# Replacements in a minibinder against a UPAR/Ly6 domain-containing protein

The target is a UPAR/Ly6 domain-containing protein from Brachionus calyciflorus.

Target sequence: MLSLKISIIILSICVFKSWSLPCYTCTDCNNLTTTVPTNVTVIDCLGPDAQCSTNVFKVGSTDFVTKSCTNFCSPSFYQFPNMNAVFVSTCCQQPLCNE

Starting binder sequence: SAEEFIERFYEILLRFRNREDYEEAKRLYEEFSESGLADEEEVDLFIEILIEMIIMAYRAEREGNEEIIRLLAELRQFIIERRQERRRRQRQAA

In silico complex, binder last:
Amino acid sequence: MLSLKISIIILSICVFKSWSLPCYTCTDCNNLTTTVPTNVTVIDCLGPDAQCSTNVFKVGSTDFVTKSCTNFCSPSFYQFPNMNAVFVSTCCQQPLCNE
Amino acid sequence: SAEEFIERFYEILLRFRNREDYEEAKRLYEEFSESGLADEEEVDLFIEILIEMIIMAYRAEREGNEEIIRLLAELRQFIIERRQERRRRQRQAA
């Protein structure tokens, strides 16, 4: 009786842990080929719908890049013709796919 | 220009830590908004999305970012309210 309850708890923990997706995360992550290392961290995203995302803001000659994870990713493409700017959001579901 | 404003605004967001940074960003936005640039609606939407994506990155990190997230959300809400106020004035003028 007690050992069965412990086994069920252990199995439940193992099942929930399998619903994590490691993603790159940063608020300022320009191209990884820059001469200055970007401060990028890896976060385990929890949840059955966890996705990694990359968000790119292009304005003039400058790219601003953020990376994160979410359970509610909506791939997006917005054009701002008067500013000559673009916003692009992409999502993926493989470990560390948002490089 | 809108490009120069966004670059300056983004730099404040990158080092955003406290209410002083919130007030600095708010002053810069008000200065730009009063300049009367023709693309004001596009700039507002662009920076609203930018702030939301930065908030999303902070939320993905571990704890310790709650105050920064709260202030950024407050900044985004301020911009939304100024856009709504602008639209209300335009309706009254018509």

All structures and binding effects described here are computed predictions, not measurements.

## Step 1: L14T/L50M/R83L

In the starting binder, L14 in helix 1 rests against target D28, L50 in helix 3 meets target F57, and R83 in helix 4 has no stable partner. Replacing all three is predicted to diminish binding, so the start remains the running best. The binder docks differently, and none of the new residues holds a steady contact. Their individual effects cannot be separated.

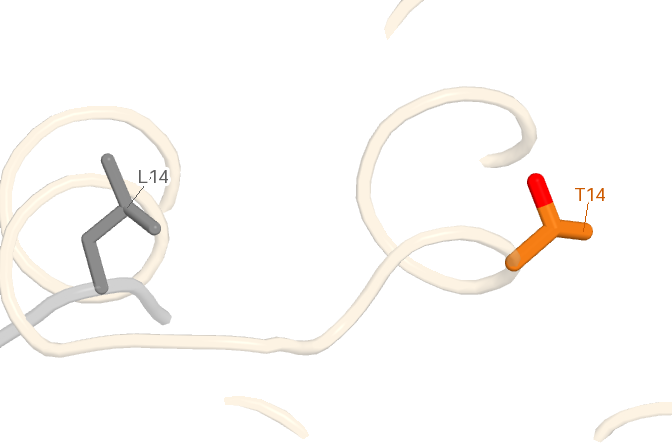
L14T, with the old binder laid onto the new pose; old side chains are gray, new ones orange and target residues blue, though none is near enough to draw here. These views use one predicted model apiece and draw its polar contacts as dashes; the text counts only contacts that most of the models share.

## Step 2: M53I

Binder M53, in helix 3, lies against target strand residues N55, F57 and F87. With isoleucine, the predicted effect is negative. I53 keeps those partners, but binder A57 and Y58 lose target T27. A stiffer, beta-branched side chain may change how the helix sits.

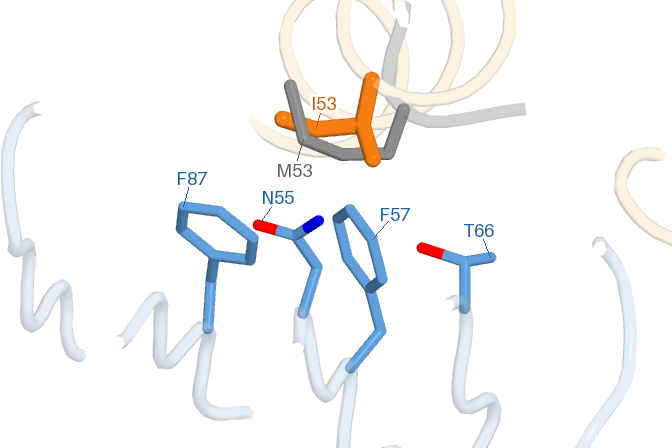
M53I with target N55, F57, T66 and F87.

## Step 3: L45M/I49L/A57P

Along binder helix 3, L45 touches target F80, I49 meets target F57, Y78 and F87, and A57 touches target T27. These replacements are predicted to diminish binding sharply. M45 and L49 each reach more of the aromatic surface, but P57 leaves T27, the pose shifts, and binder Y10 loses its hydrogen bond to target D28. Proline disrupts helices and is a plausible cause, though it is not tested alone.

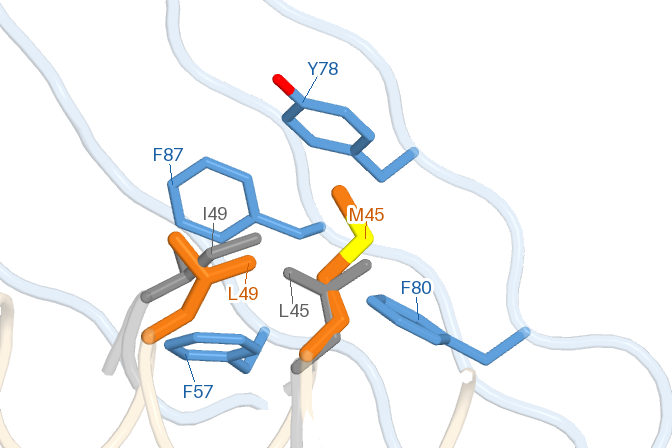
I49L and L45M with target F57, Y78, F80 and F87.

## Step 4: E42K

Binder E42, in helix 3, nestles against target F80, N82 and M83, hydrogen bonding to N82 and to the loop backbone at N82 and M83. Lysine has a strongly negative predicted effect, and no reliable complex emerges. Glutamate can accept hydrogen bonds from backbone amides, a role that lysine's positive tip cannot fill.

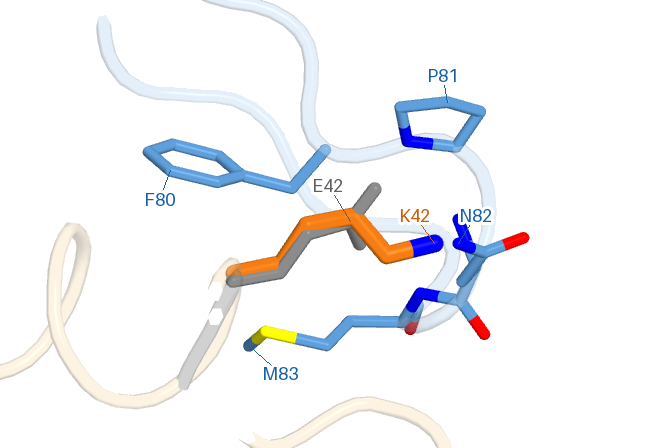
E42K laid onto the earlier design's pose, with target F80, P81, N82 and M83.

## Step 5: E3L/F46N/A57L

Binder E3, in helix 1, touches target V59, and A57 touches target T27. F46, in helix 3, sits among target F57, F80, M83 and A85. The trio is predicted to diminish binding greatly, leaving the docking uncertain. Putting a small polar amide into a hydrophobic cluster is a likely cost, although the other replacements may contribute.

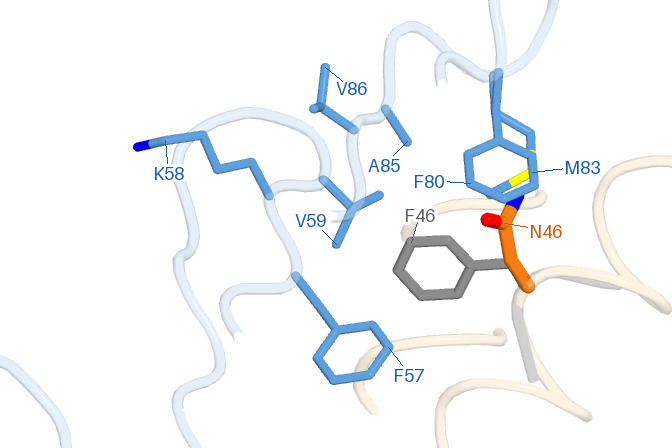
F46N laid onto the earlier design's pose, with target residues including F57, F80, M83 and A85.

## Step 6: E42A

Alanine replaces the binder glutamate that bonds to the target's N82–M83 loop. The predicted effect is again strongly negative, with no dependable pose. Since alanine adds neither bulk nor positive charge, losing the glutamate's own interactions appears sufficient to explain the result.

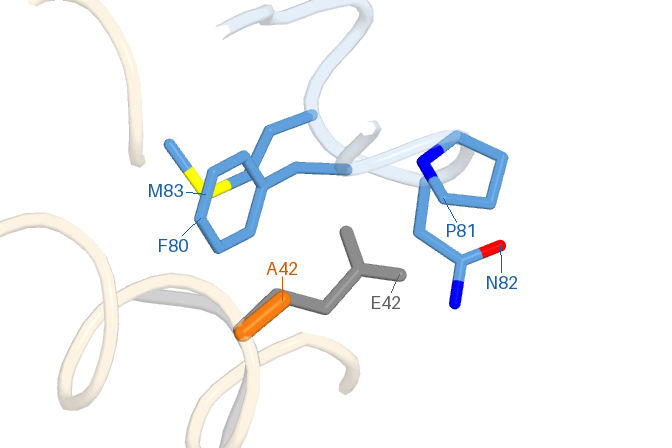
E42A laid onto the earlier design's pose, with target F80, P81, N82 and M83.

## Step 7: F46I

Binder F46, surrounded by target F57, F80, M83 and A85, becomes isoleucine. This is predicted to diminish binding. I46 retains F57, F80 and M83 but misses A85, and contacts rearrange elsewhere, including loss of the bond from binder Y10 to target D28. Hydrophobicity alone seems insufficient: the ring probably fills this space better.

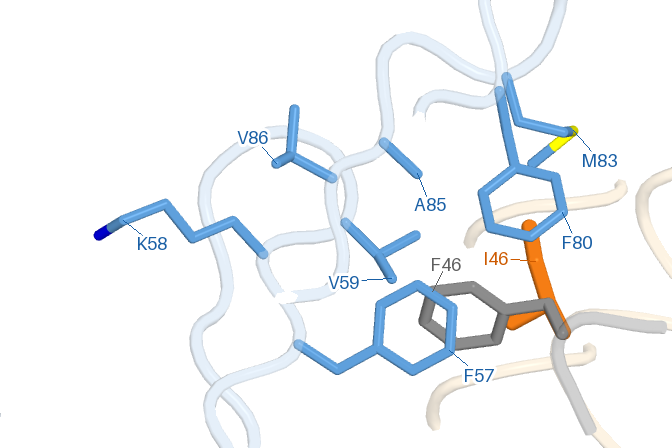
F46I with target residues including F57, F80, M83 and A85.

## Step 8: E42Y

Tyrosine takes the place of binder E42, beside target F80, N82 and M83. Predicted binding falls steeply, and the binder's placement becomes unreliable. A ring might seem suited to F80, but a lone hydroxyl on a bulky group probably cannot reproduce the carboxylate's bonds to the loop.

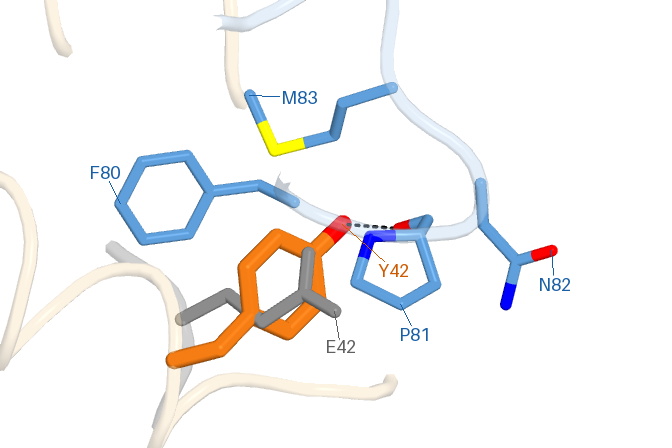
E42Y with target F80, P81, N82 and M83.

## Step 9: E3M/F46T/L50H

Binder E3 touches target V59, while F46 and L50 both lean on target F57, with F46 also reaching F80, M83 and A85. The predicted effect is heavily negative, and no convincing pose is found. Threonine and histidine together make the binder's hydrophobic face more polar, which probably suits these partners poorly.

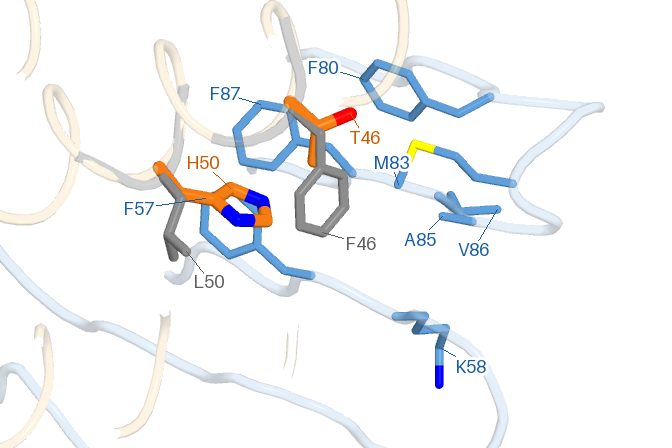
F46T and L50H laid onto the earlier design's pose, with target residues including F57, F80, M83 and F87.

## Step 10: E7A

Binder E7, in helix 1, hydrogen bonds to target T62. Alanine leaves predicted binding essentially unchanged, and the start is still the running best. A7 only grazes target F64, while binder L14 gains target T27. Unlike the bonds at binder position 42, this one appears dispensable.

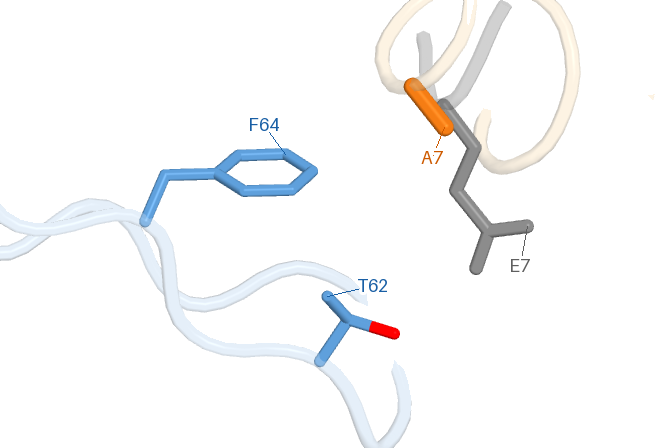
E7A with target T62 and F64.

## Step 11: E42D/L50R/E61W

In binder helix 3, E42 grips the target's N82–M83 loop, L50 meets target F57, and E61 brushes target T25 and I43. The combination is predicted to diminish binding severely and yields no trustworthy complex. Aspartate keeps the charge but may be too short for the loop. Arginine beside F57 or the bulky tryptophan could also be responsible.

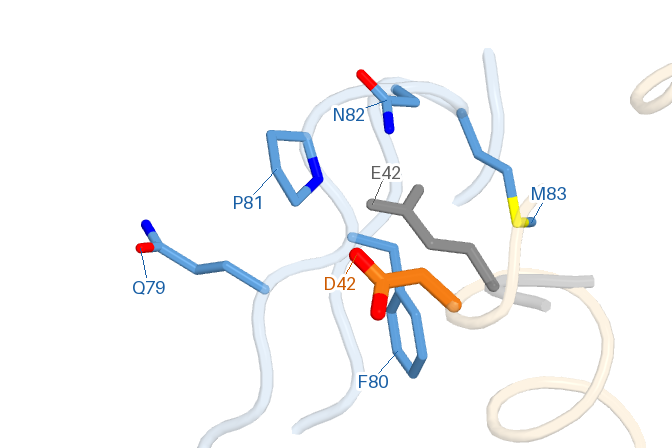
E42D laid onto the earlier design's pose, with target Q79, F80, P81, N82 and M83.

## Step 12: L14A/M53L/I54L

Binder L14 touches target D28, M53 lies on target N55, F57 and F87, and I54 skims target T27 and T66. The predicted effect is large and negative. A14 and L53 keep their partners and L54 settles on T27, while binder I6, E7 and M56 lose target F64, T62 and S68, respectively. The local contacts do not explain so large a drop.

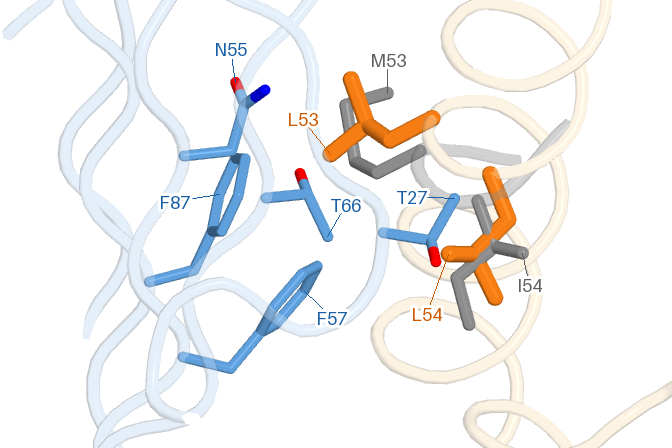
M53L and I54L with target T27, N55, F57, T66 and F87.

## Step 13: D39R

Binder D39 sits in the loop before helix 3, against target N82. Arginine is predicted to diminish binding drastically, with no well-defined pose. Its long, positive side chain may crowd the target loop or distract binder E42 nearby.

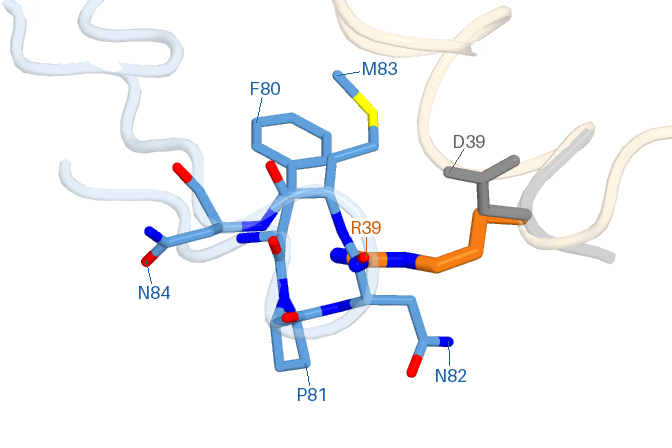
D39R laid onto the earlier design's pose, with target F80, P81, N82, M83 and N84.

## Step 14: M53R

Arginine replaces binder M53 over target N55, F57 and F87. This is predicted to boost binding, and the variant becomes the running best. R53 preserves that packing and adds hydrogen bonds to target N55 and S89, although binder M56 leaves target S68. Arginine probably suits this mixed surface because its long stem covers the rings while its tip reaches polar groups.

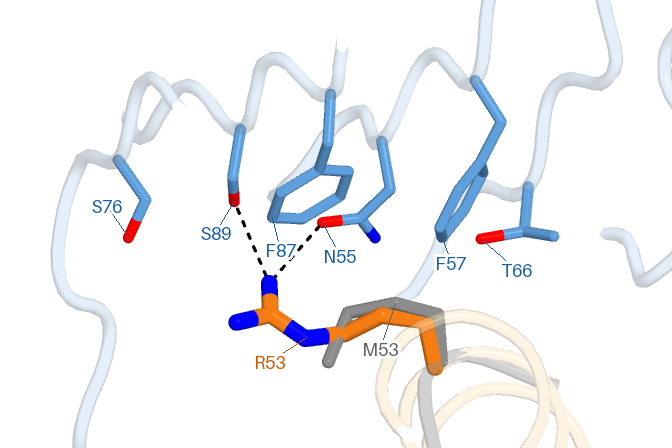
M53R with target N55, F57, T66, S76, F87 and S89.

## Step 15: E7R/D39A/L45I

In the running best, binder E7 grazes target T62 and F64, D39 rests on target M83, and L45 only brushes target F80. The predicted effect is positive, and all three replacements carry forward alongside M53R. R7 hydrogen bonds to T62, A39 meets target N82, and I45 sits more firmly on F80. Binder Y10 also gains a bond to the backbone of target T27, though binder F46 and A57 lose target V59 and T27. Better seating of both helices may explain the gain, but no single replacement can be credited.

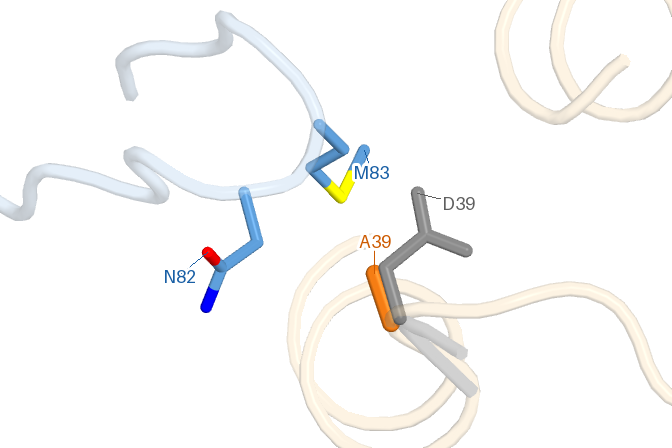
D39A with target N82 and M83.

## Step 16: M56E

Binder M56, in helix 3, now lies against target T70. Glutamate has a neutral predicted effect and is not kept. E56 retains T70 and hydrogen bonds to target S68, but binder R53 loses its bond to target S89. The gain and loss may cancel.

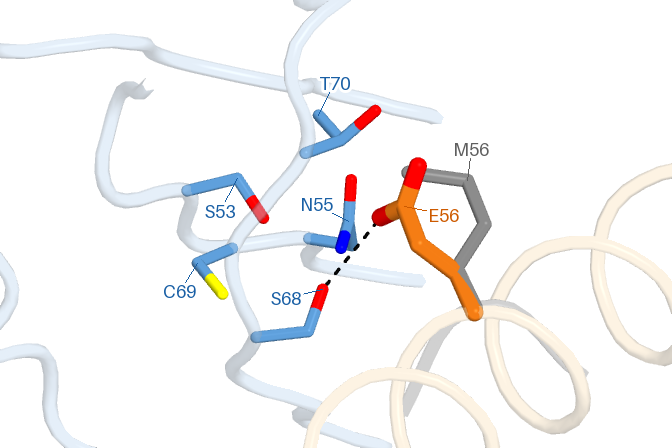
M56E with target S53, N55, S68, C69 and T70.

## Step 17: E11R/M56E/Y58K

Binder E11, in helix 1, has no lasting partner, M56 touches target T70, and Y58 touches target T27. Predicted binding hardly moves, so the running best stands. R11 finds no stable contact, K58 keeps T27, and E56 again bonds to target S68 as binder R53 releases target S89. The resemblance to M56E alone suggests that the other replacements matter little here.

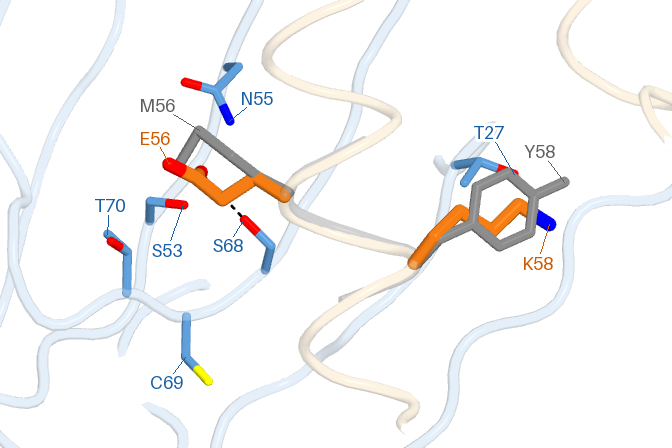
M56E and Y58K with target T27, S53, N55, S68, C69 and T70.

## Step 18: A39P/E42V/R62K

Binder A39 touches target N82, E42 bonds to the same target loop, and R62, in the loop after helix 3, meets target L46. The predicted effect is strongly negative. V42 still touches target F80 and M83 but makes no hydrogen bonds, P39 and K62 lose their partners, and helix 1 sheds contacts. Removing the glutamate is a likely cause, given the earlier single replacements there.

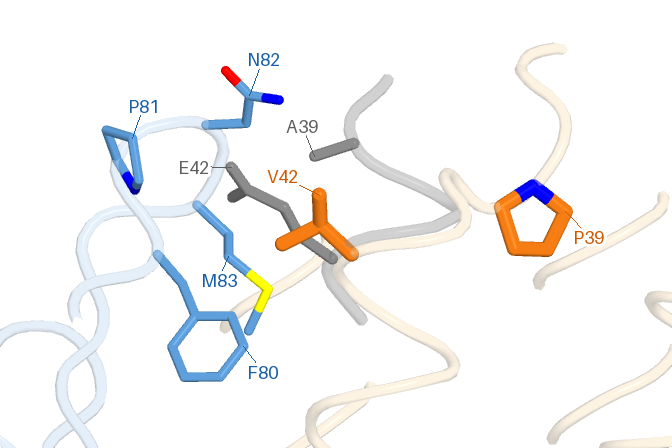
E42V and A39P with target F80, P81, N82 and M83.

## Step 19: L14V/L50M/M56E

Binder L14 lies against target T27 and D28, L50 against target F57, and M56 against target T70. Together the replacements are predicted to boost binding, and all are kept. V14 adds target T33, M50 holds F57, and E56 keeps T70 while bonding to target S68. Binder R7, Y10 and E11 gain packing with target F64, D28 and T33, respectively, while I6 loses target V59.

Helix 1 may fit the target loop more closely. M56E was neutral alone and L50M appeared in an unfavorable combination, so the gain may depend on context.

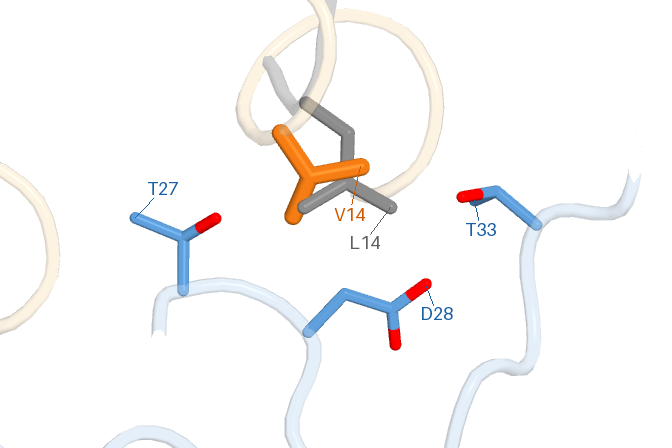
L14V with target T27, D28 and T33.

## The resulting design

The overall best carries E7R/L14V/D39A/L45I/L50M/M53R/M56E. It has a confidently modelled interface and is predicted to bind far better than the start.

Final binder sequence: SAEEFIRRFYEILVRFRNREDYEEAKRLYEEFSESGLAAEEEVDIFIEIMIERIIEAYRAEREGNEEIIRLLAELRQFIIERRQERRRRQRQAA

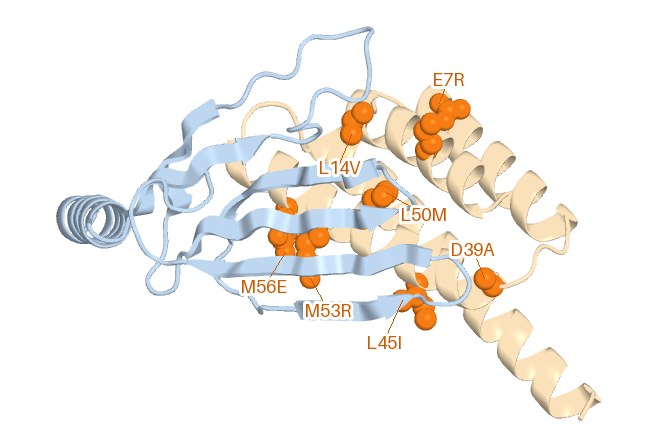
The whole final complex, with the target pale blue, the binder pale orange and side chains that differ from the start as orange spheres.

## What this target wants from a binder

The predictions favor a hydrophobic helix face with well-placed polar groups at its edges. Binder E42 is the clearest requirement: it bonds to the target's N82–M83 loop, and every variant lacking it has much weaker predicted binding. Phenylalanine is favored at binder position 46, among target F57, F80, M83 and A85. Binder I45, I49 and M50 extend that nonpolar cover over the target's aromatic residues.

At binder position 53, the predictions favor arginine, which combines packing on target F57 and F87 with a bond to N55. Binder position 56 accepts methionine or glutamate. On helix 1, Y10 bonds to target T27 and D28, and the compact V14 fits beside them. Position 7 is tolerant, and alanine is accommodated at position 39.

The predictions argue against replacing binder E42, shrinking F46, or placing arginine at 39 or isoleucine at 53. Proline in helix 3 and polar residues at binder positions 46 and 50 also look unfavorable, though that evidence comes only from combined replacements.